Target sequence, a NUDIX domain protein from Alphaproteobacteria: MSLARSIMAHDVSWLQGLSGLFVKPARLQIAALCVRPGEVETEVLLVSTRDTGRMILPKGWPEKNKKAYETAVIEAYEEAGVVGRSDPRAMGSFRAFKGLASGLKIRTKVLVFKLQFEKQLNKFPEVGQRKCVWAPVSEAIEMADETGLKRFLRRHRAEIG

Starting binder sequence, a 63-residue helical minibinder: MTEEEALIRAVNAMNEARDTTDPEKRKALTKIAKDAYEMLYEDFGNGDPTTDKYVDDFLAEYQ

Here is the predicted structure of the unmutated complex.
Amino acid sequence: MSLARSIMAHDVSWLQGLSGLFVKPARLQIAALCVRPGEVETEVLLVSTRDTGRMILPKGWPEKNKKAYETAVIEAYEEAGVVGRSDPRAMGSFRAFKGLASGLKIRTKVLVFKLQFEKQLNKFPEVGQRKCVWAPVSEAIEMADETGLKRFLRRHRAEIG
Amino acid sequence: MTEEEALIRAVNAMNEARDTTDPEKRKALTKIAKDAYEMLYEDFGNGDPTTDKYVDDFLAEYQ
């Protein structure tokens, strides 16, 4: 029996209110930082959220039996039609919020994989549902609608290219 | 080691374990992932249900 499973079963449901052990754990999401050469500097891809139009990275929940970087590749394809090759090692992470249909927000922990762009398809699952914008990294920092993403891009700028 | 570093170590080891065809390397990587994730709980007190499920599903497959 795994330690993680045992601890989760014991600790979460009743400890609310004791000492702040609780709880608002940030939920893990996996994101793709898609990169391609630009005229002046490396360009990165931002996509809009479908509900509020905020500019973020393509991202989603980790999936059973998939490598995390496969999730990043899948989300870039599904949300933006991007085909590319992911670095198998995570680049870093940032904290953000995800809005729920109820109007509430949940905290997220976004783990980022760098994805080298190869081509962009015109037909893909979410075509027409999101704005997809390639921007030089300096402009992407200004466009990003999550403070955590802005800080992440600044912090990793040399690594992005 | 920071919480971020422990999380990254666990996930990277899991990715590499799925990629390798060498069973001894896979076993070693699975131990690295398990140990890094246990550190996340024990040293930082920070489990979350999404990470827990992801790690537990991996360990169920590879232990």

The site spans several target strands and their flanking loops. Binder helix 1 lies against target K109, L111 and the stretch from P88 to R95, and reaches target K67 and Y69. Helix 3 and the preceding loop meet target P25 to L28 and the region from P62 to A68. All structures and binding outcomes described here come from computational prediction, not measurement. Changes always refer to the binder, and each is compared with the working design, the best sequence so far.

## Variant 1: N46Y

Binder N46, in the loop before helix 3, has no stable target contact. Changing it to tyrosine is predicted to be harmful, and the starting sequence stays. The variant cannot be placed reliably on the target, so contacts offer no explanation.

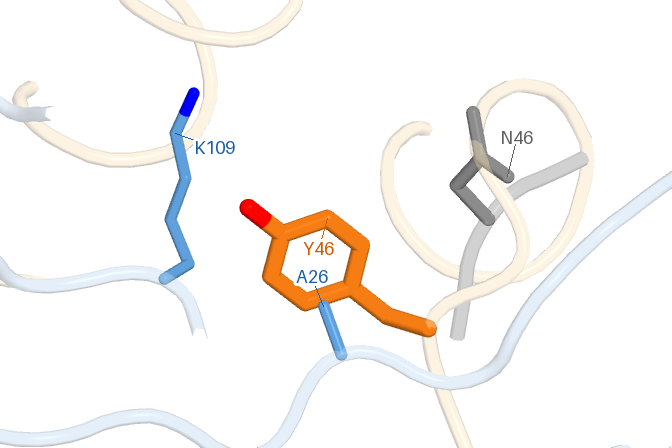
N46Y with target A26 and K109; close-ups show the old side chain in gray, the new in orange and target residues in blue. The close-ups each come from a single predicted structure, whose polar contacts are dashed; the discussion ignores those that don't recur across predictions.

## Variant 2: D57L

Leucine replaces D57 of helix 3, which rests against target K64. The result is a large predicted loss, and the change is dropped. No dependable binding mode emerges, though a hydrophobic side chain may be a poor neighbor for this charged target loop.

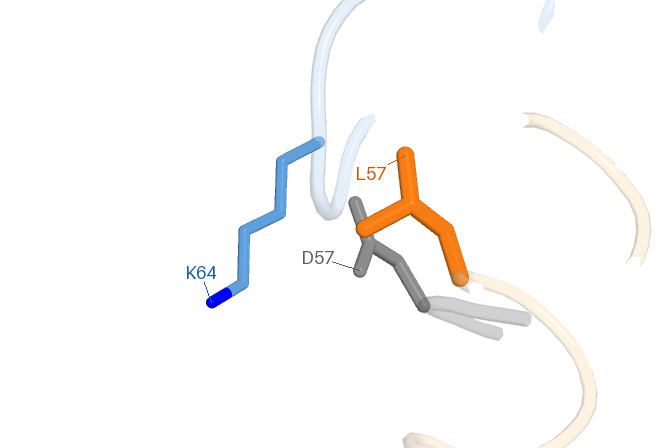
D57L, overlaid on the earlier design's pose, with target K64.

## Variant 3: D57N

The same aspartate beside target K64 becomes asparagine, similar in shape but neutral. This is predicted to weaken binding, and D57 stays. The placement is again uncertain. The milder penalty than with leucine suggests that polarity partly makes up for the missing charge.

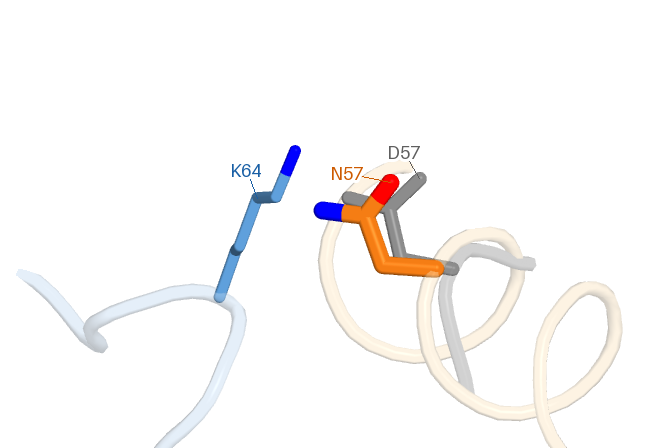
D57N with target K64.

## Variant 4: P49L

Binder P49, which begins helix 3 and contacts target P25 and R27, becomes leucine. The change is predicted to be very damaging and is discarded. The modelled complex is too uncertain to interpret, but proline's rigid ring may help shape the start of the helix.

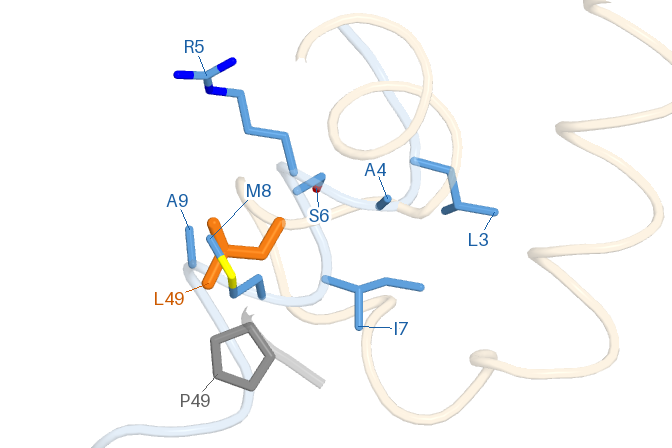
P49L, overlaid on the earlier design's pose, with target L3 through A9.

## Variant 5: Y41V and G47Q

Y41 in helix 2 only grazes target M8, as loop residue G47 does target P25. Together, the changes are predicted to strengthen binding greatly, and both enter the working design.

V41 makes no lasting contact, while Q47 lies against target S13 and P25. Binder D48 gains contact with target R27 and a hydrogen bond to the target L28 backbone, and binder R18 bonds to the target K64 backbone. A better-seated loop is a plausible cause, although neither change is tested alone.

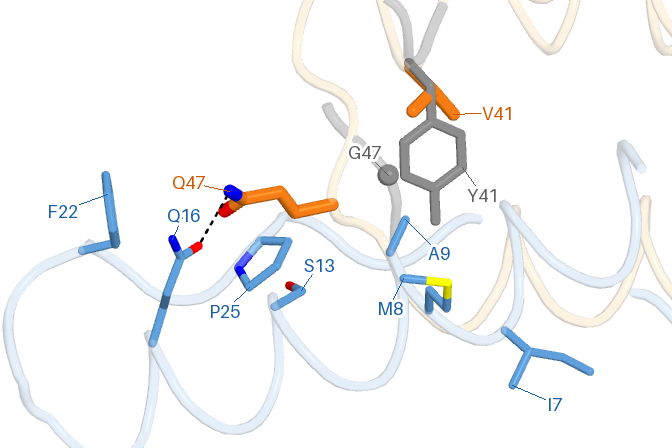
G47Q and Y41V with target residues including M8, S13 and P25.

## Variant 6: V11I and E38Q

V11 in helix 1 sits against target L111, whereas E38 in helix 2 has no regular partner on the target. The pair is predicted to be harmless but brings no clear benefit, and is not kept. I11 still meets target L111, suggesting that this hydrophobic patch has room for an extra methyl group.

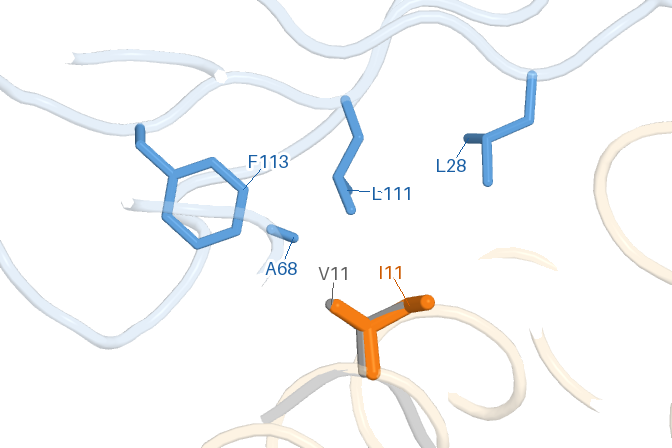
V11I with target L28, A68, L111 and F113.

## Variant 7: N46Y

With V41 and Q47 in place, binder N46 lightly brushes target K109. Tyrosine here gives a large predicted loss and is set aside. Y46 also only skims that lysine, and binder E4 gains a salt bridge to target R155. These contacts do not account for the loss.

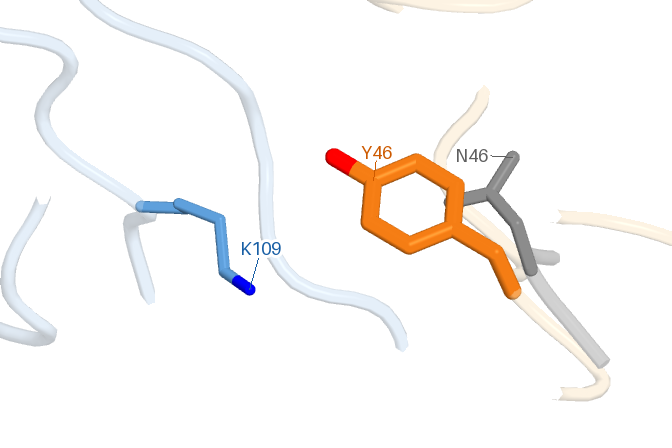
N46Y with target K109.

## Variant 8: R18E

R18 in helix 1 hydrogen-bonds to the target K64 backbone and lies along target N65 and K67. Reversing its charge is predicted to be tolerated, with essentially no net effect, and R18 is retained. E18 keeps only the contact with target K67. Attraction to this lysine-rich loop may offset the lost interactions.

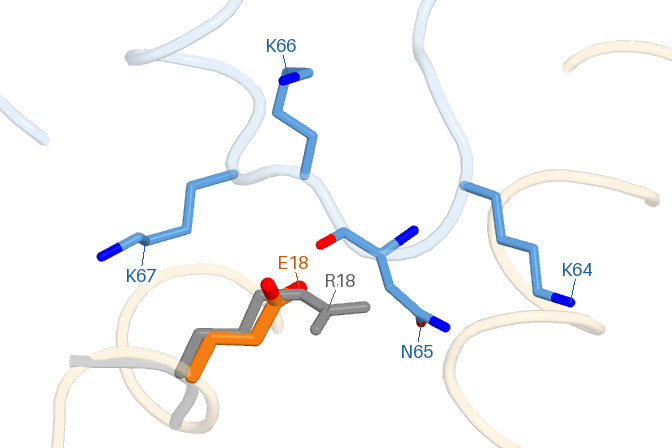
R18E with target K64, N65, K66 and K67.

## Variant 9: T51L

T51 in helix 3 is at the edge of contact with target L28 and K109. Leucine is predicted to be advantageous and joins the working design. Binder L51 and D48 now both press against target L28, the backbones of binder Q47 and target A26 form a hydrogen bond, and binder E4 makes a salt bridge to target R155. The larger nonpolar side chain probably covers the target leucine better and steadies the neighboring binder loop.

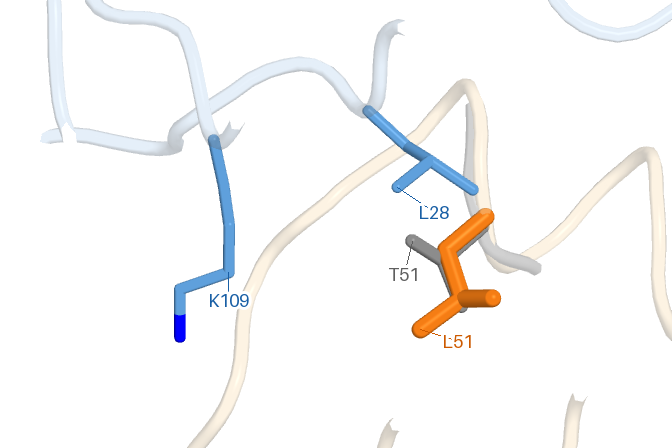
T51L with target L28 and K109.

## Variant 10: E3Q and I8F

In helix 1, E3 forms a salt bridge with target K109 and I8 rests on target A90. The double change is predicted to weaken binding sharply and is not adopted. Q3 has no stable contact, and binder E4 loses its bridge to target R155, while F8 spreads across target A90, G92, S93 and L111. Lost charge pairing, crowding by the ring, or both could be responsible.

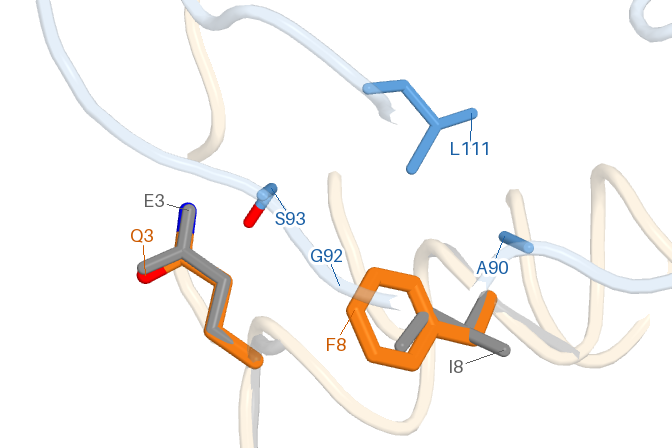
I8F and E3Q with target A90, G92, S93 and L111, the old binder overlaid on the new pose.

## Variant 11: I8Q and D48E

Binder I8 touches target A90, and loop residue D48 fits against target A26, R27 and L28, hydrogen-bonding to the backbone of the last. The combination is predicted to be highly damaging, and neither change is kept. No reliable complex results. Glutamine may suit a nonpolar contact poorly, or glutamate may be too long for the backbone bond, but the effects cannot be separated.

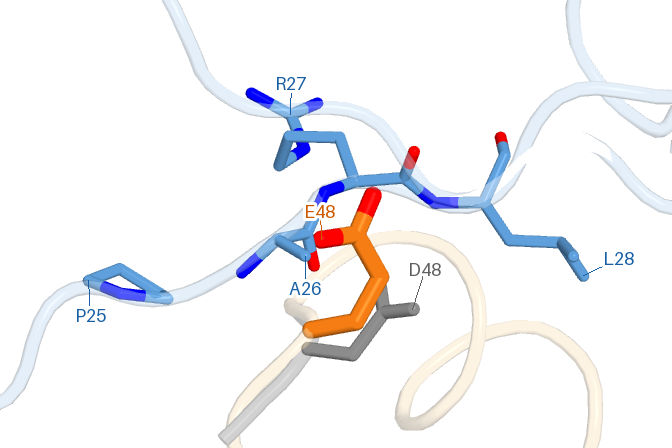
D48E, overlaid on the earlier design's pose, with target P25 through L28.

## Variant 12: N15I

N15 in helix 1 contacts target K67 and Y69 and hydrogen-bonds to the backbone at target A68 and P88. Isoleucine produces a large predicted loss, so asparagine stays. I15 touches target K67, Y69 and F113, but both backbone bonds disappear, as does the bond from binder D19 to target Y69. The hydrophobic side chain likely covers polar backbone groups without giving them a partner.

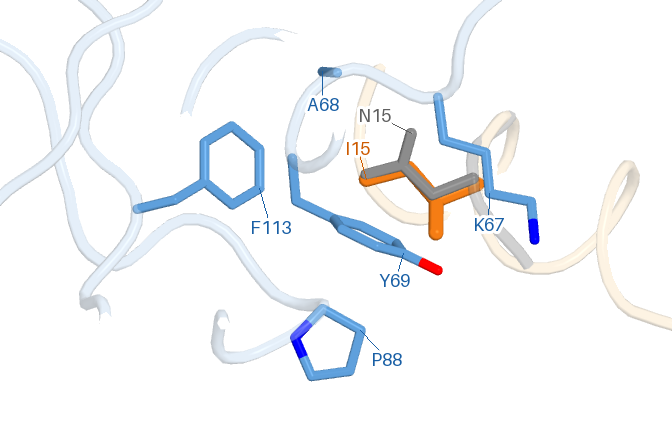
N15I with target K67, A68, Y69, P88 and F113.

## Variant 13: D19I and E61S

D19 in helix 1 makes a salt bridge to target K67 and a hydrogen bond to target Y69, while E61 in helix 3 just reaches target N65. Changing both is predicted to be harmful, and the working design stands.

I19 still lies against both target residues but bonds to neither, and S61 remains marginal. Binder R18 gains contact with target K66, but binder Q47 loses its bond to target A26 and binder D48 its packing against target L28. The lost polar bonds at position 19 are a plausible cause, though that change is not isolated.

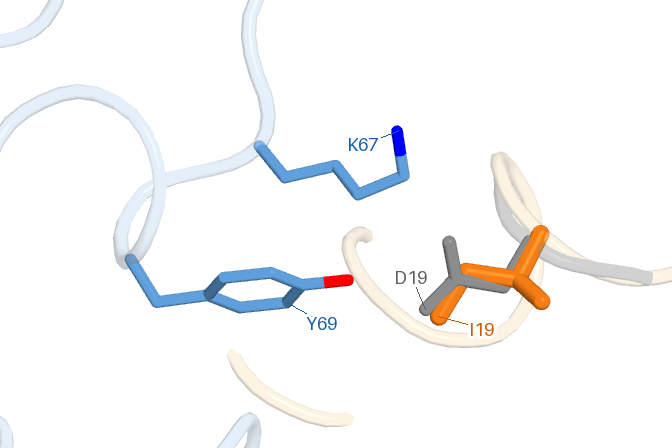
D19I with target K67 and Y69.

## Variant 14: E3W

Tryptophan replaces binder E3, the salt-bridge partner of target K109. A predicted loss follows, and glutamate is retained. W3 leans on the same lysine, but this contact apparently does not make up for the charge pair.

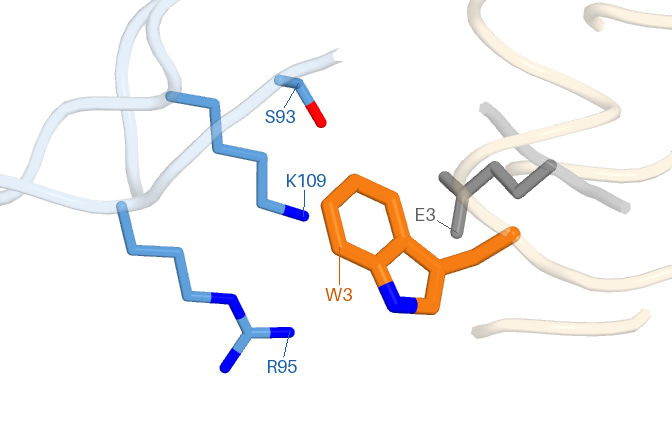
E3W with target S93, R95 and K109.

## Variant 15: N46Y

In the working design, which now includes L51, N46 has no persistent target contact. Tyrosine is predicted to be helpful here and is carried forward. Y46 settles against target A26 and K109, and binder E3 gains a salt bridge to target R95. Only T51L separates this sequence from variant 7, so the leucine may position the loop such that the ring can reach a useful surface.

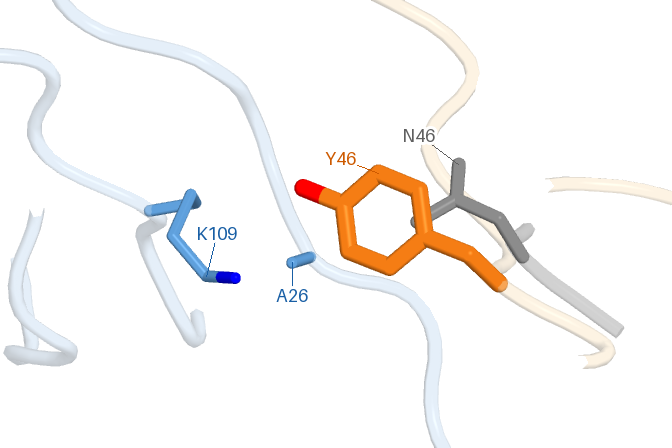
N46Y with target A26 and K109.

## Variant 16: D57R

Binder D57, still against target K64, becomes arginine. The change is predicted to be neutral and is not kept. R57 contacts target K64 and N65, and binder K53 and Y54 also meet target K64. A negative charge thus seems dispensable here. Given the losses with leucine and asparagine, the position may accept either charge, or this working design may be more forgiving than the start.

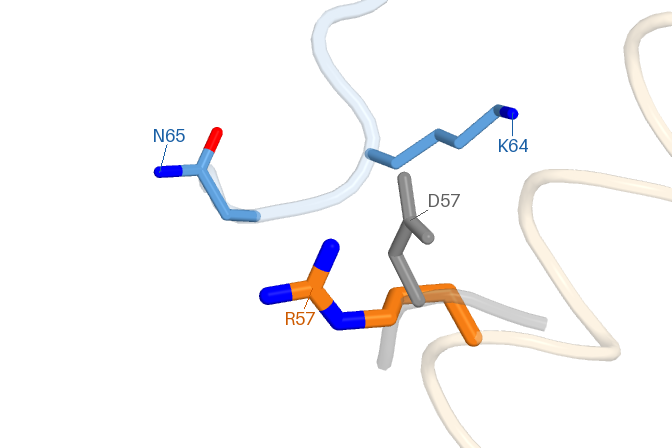
D57R with target K64 and N65.

## Variant 17: P49I

Isoleucine replaces binder P49, which nestles against target P25 and R27. The change is predicted to be very harmful, and proline stays. I49 only grazes target A26 and R27, and binder Y46 loses its packing against target A26. As with leucine, a larger hydrophobic side chain seems unable to reproduce proline's shape and backbone constraint.

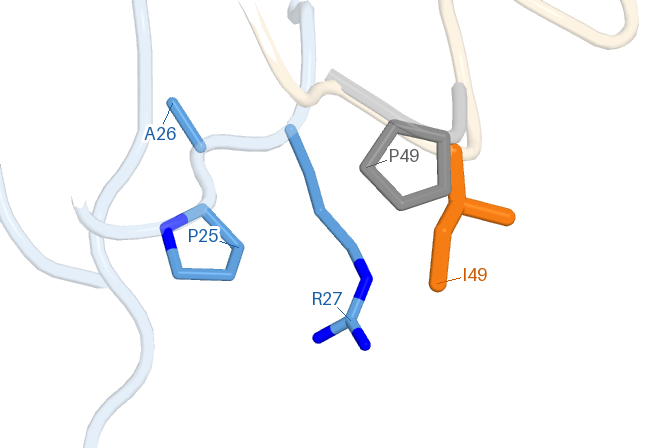
P49I with target P25, A26 and R27.

## Final design

The best design overall is variant 15, which carries Y41V, N46Y, G47Q and T51L and shows a large predicted gain over the start.

Final binder sequence: MTEEEALIRAVNAMNEARDTTDPEKRKALTKIAKDAYEMLVEDFGYQDPTLDKYVDDFLAEYQ

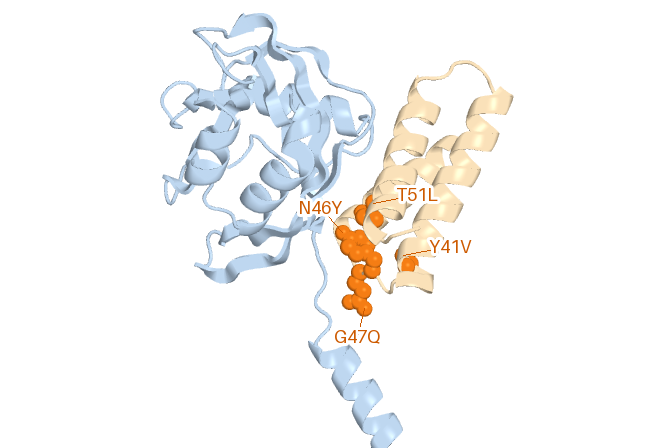
The whole final complex, with the target in pale blue, the binder in pale orange and side chains that differ from the start as orange spheres.

## What the target wants from a binder

Along helix 1, the predictions favor polar partners around a modest hydrophobic patch. Binder N15 bonds to the target backbone at A68 and P88, D19 pairs with target K67 and Y69, and acidic E3 meets target R95 and K109. Between them, aliphatic I8 and V11 cover target A90, G92 and L111. Binder E4, L7 and N12, like T50 and Y54 in helix 3, also line the interface but are not varied.

Around target P25 to L28, the predictions favor a closely fitted loop and helix start: binder Q47 and D48 bonding to the target backbone, proline at 49 and leucine at 51. Tyrosine at 46 is favored only in the design containing L51, so a change that fails in one setting can merit another test after its neighbors change.

The predictions argue against hydrophobic replacements at binder positions 3, 15 and 57, asparagine at 57, and leucine or isoleucine at 49. Changes at 8, 19 and 48 also call for caution, although the evidence comes only from paired changes. Binder positions 18 and 57, beside the target's lysine-rich loop, are each predicted to tolerate a charge reversal.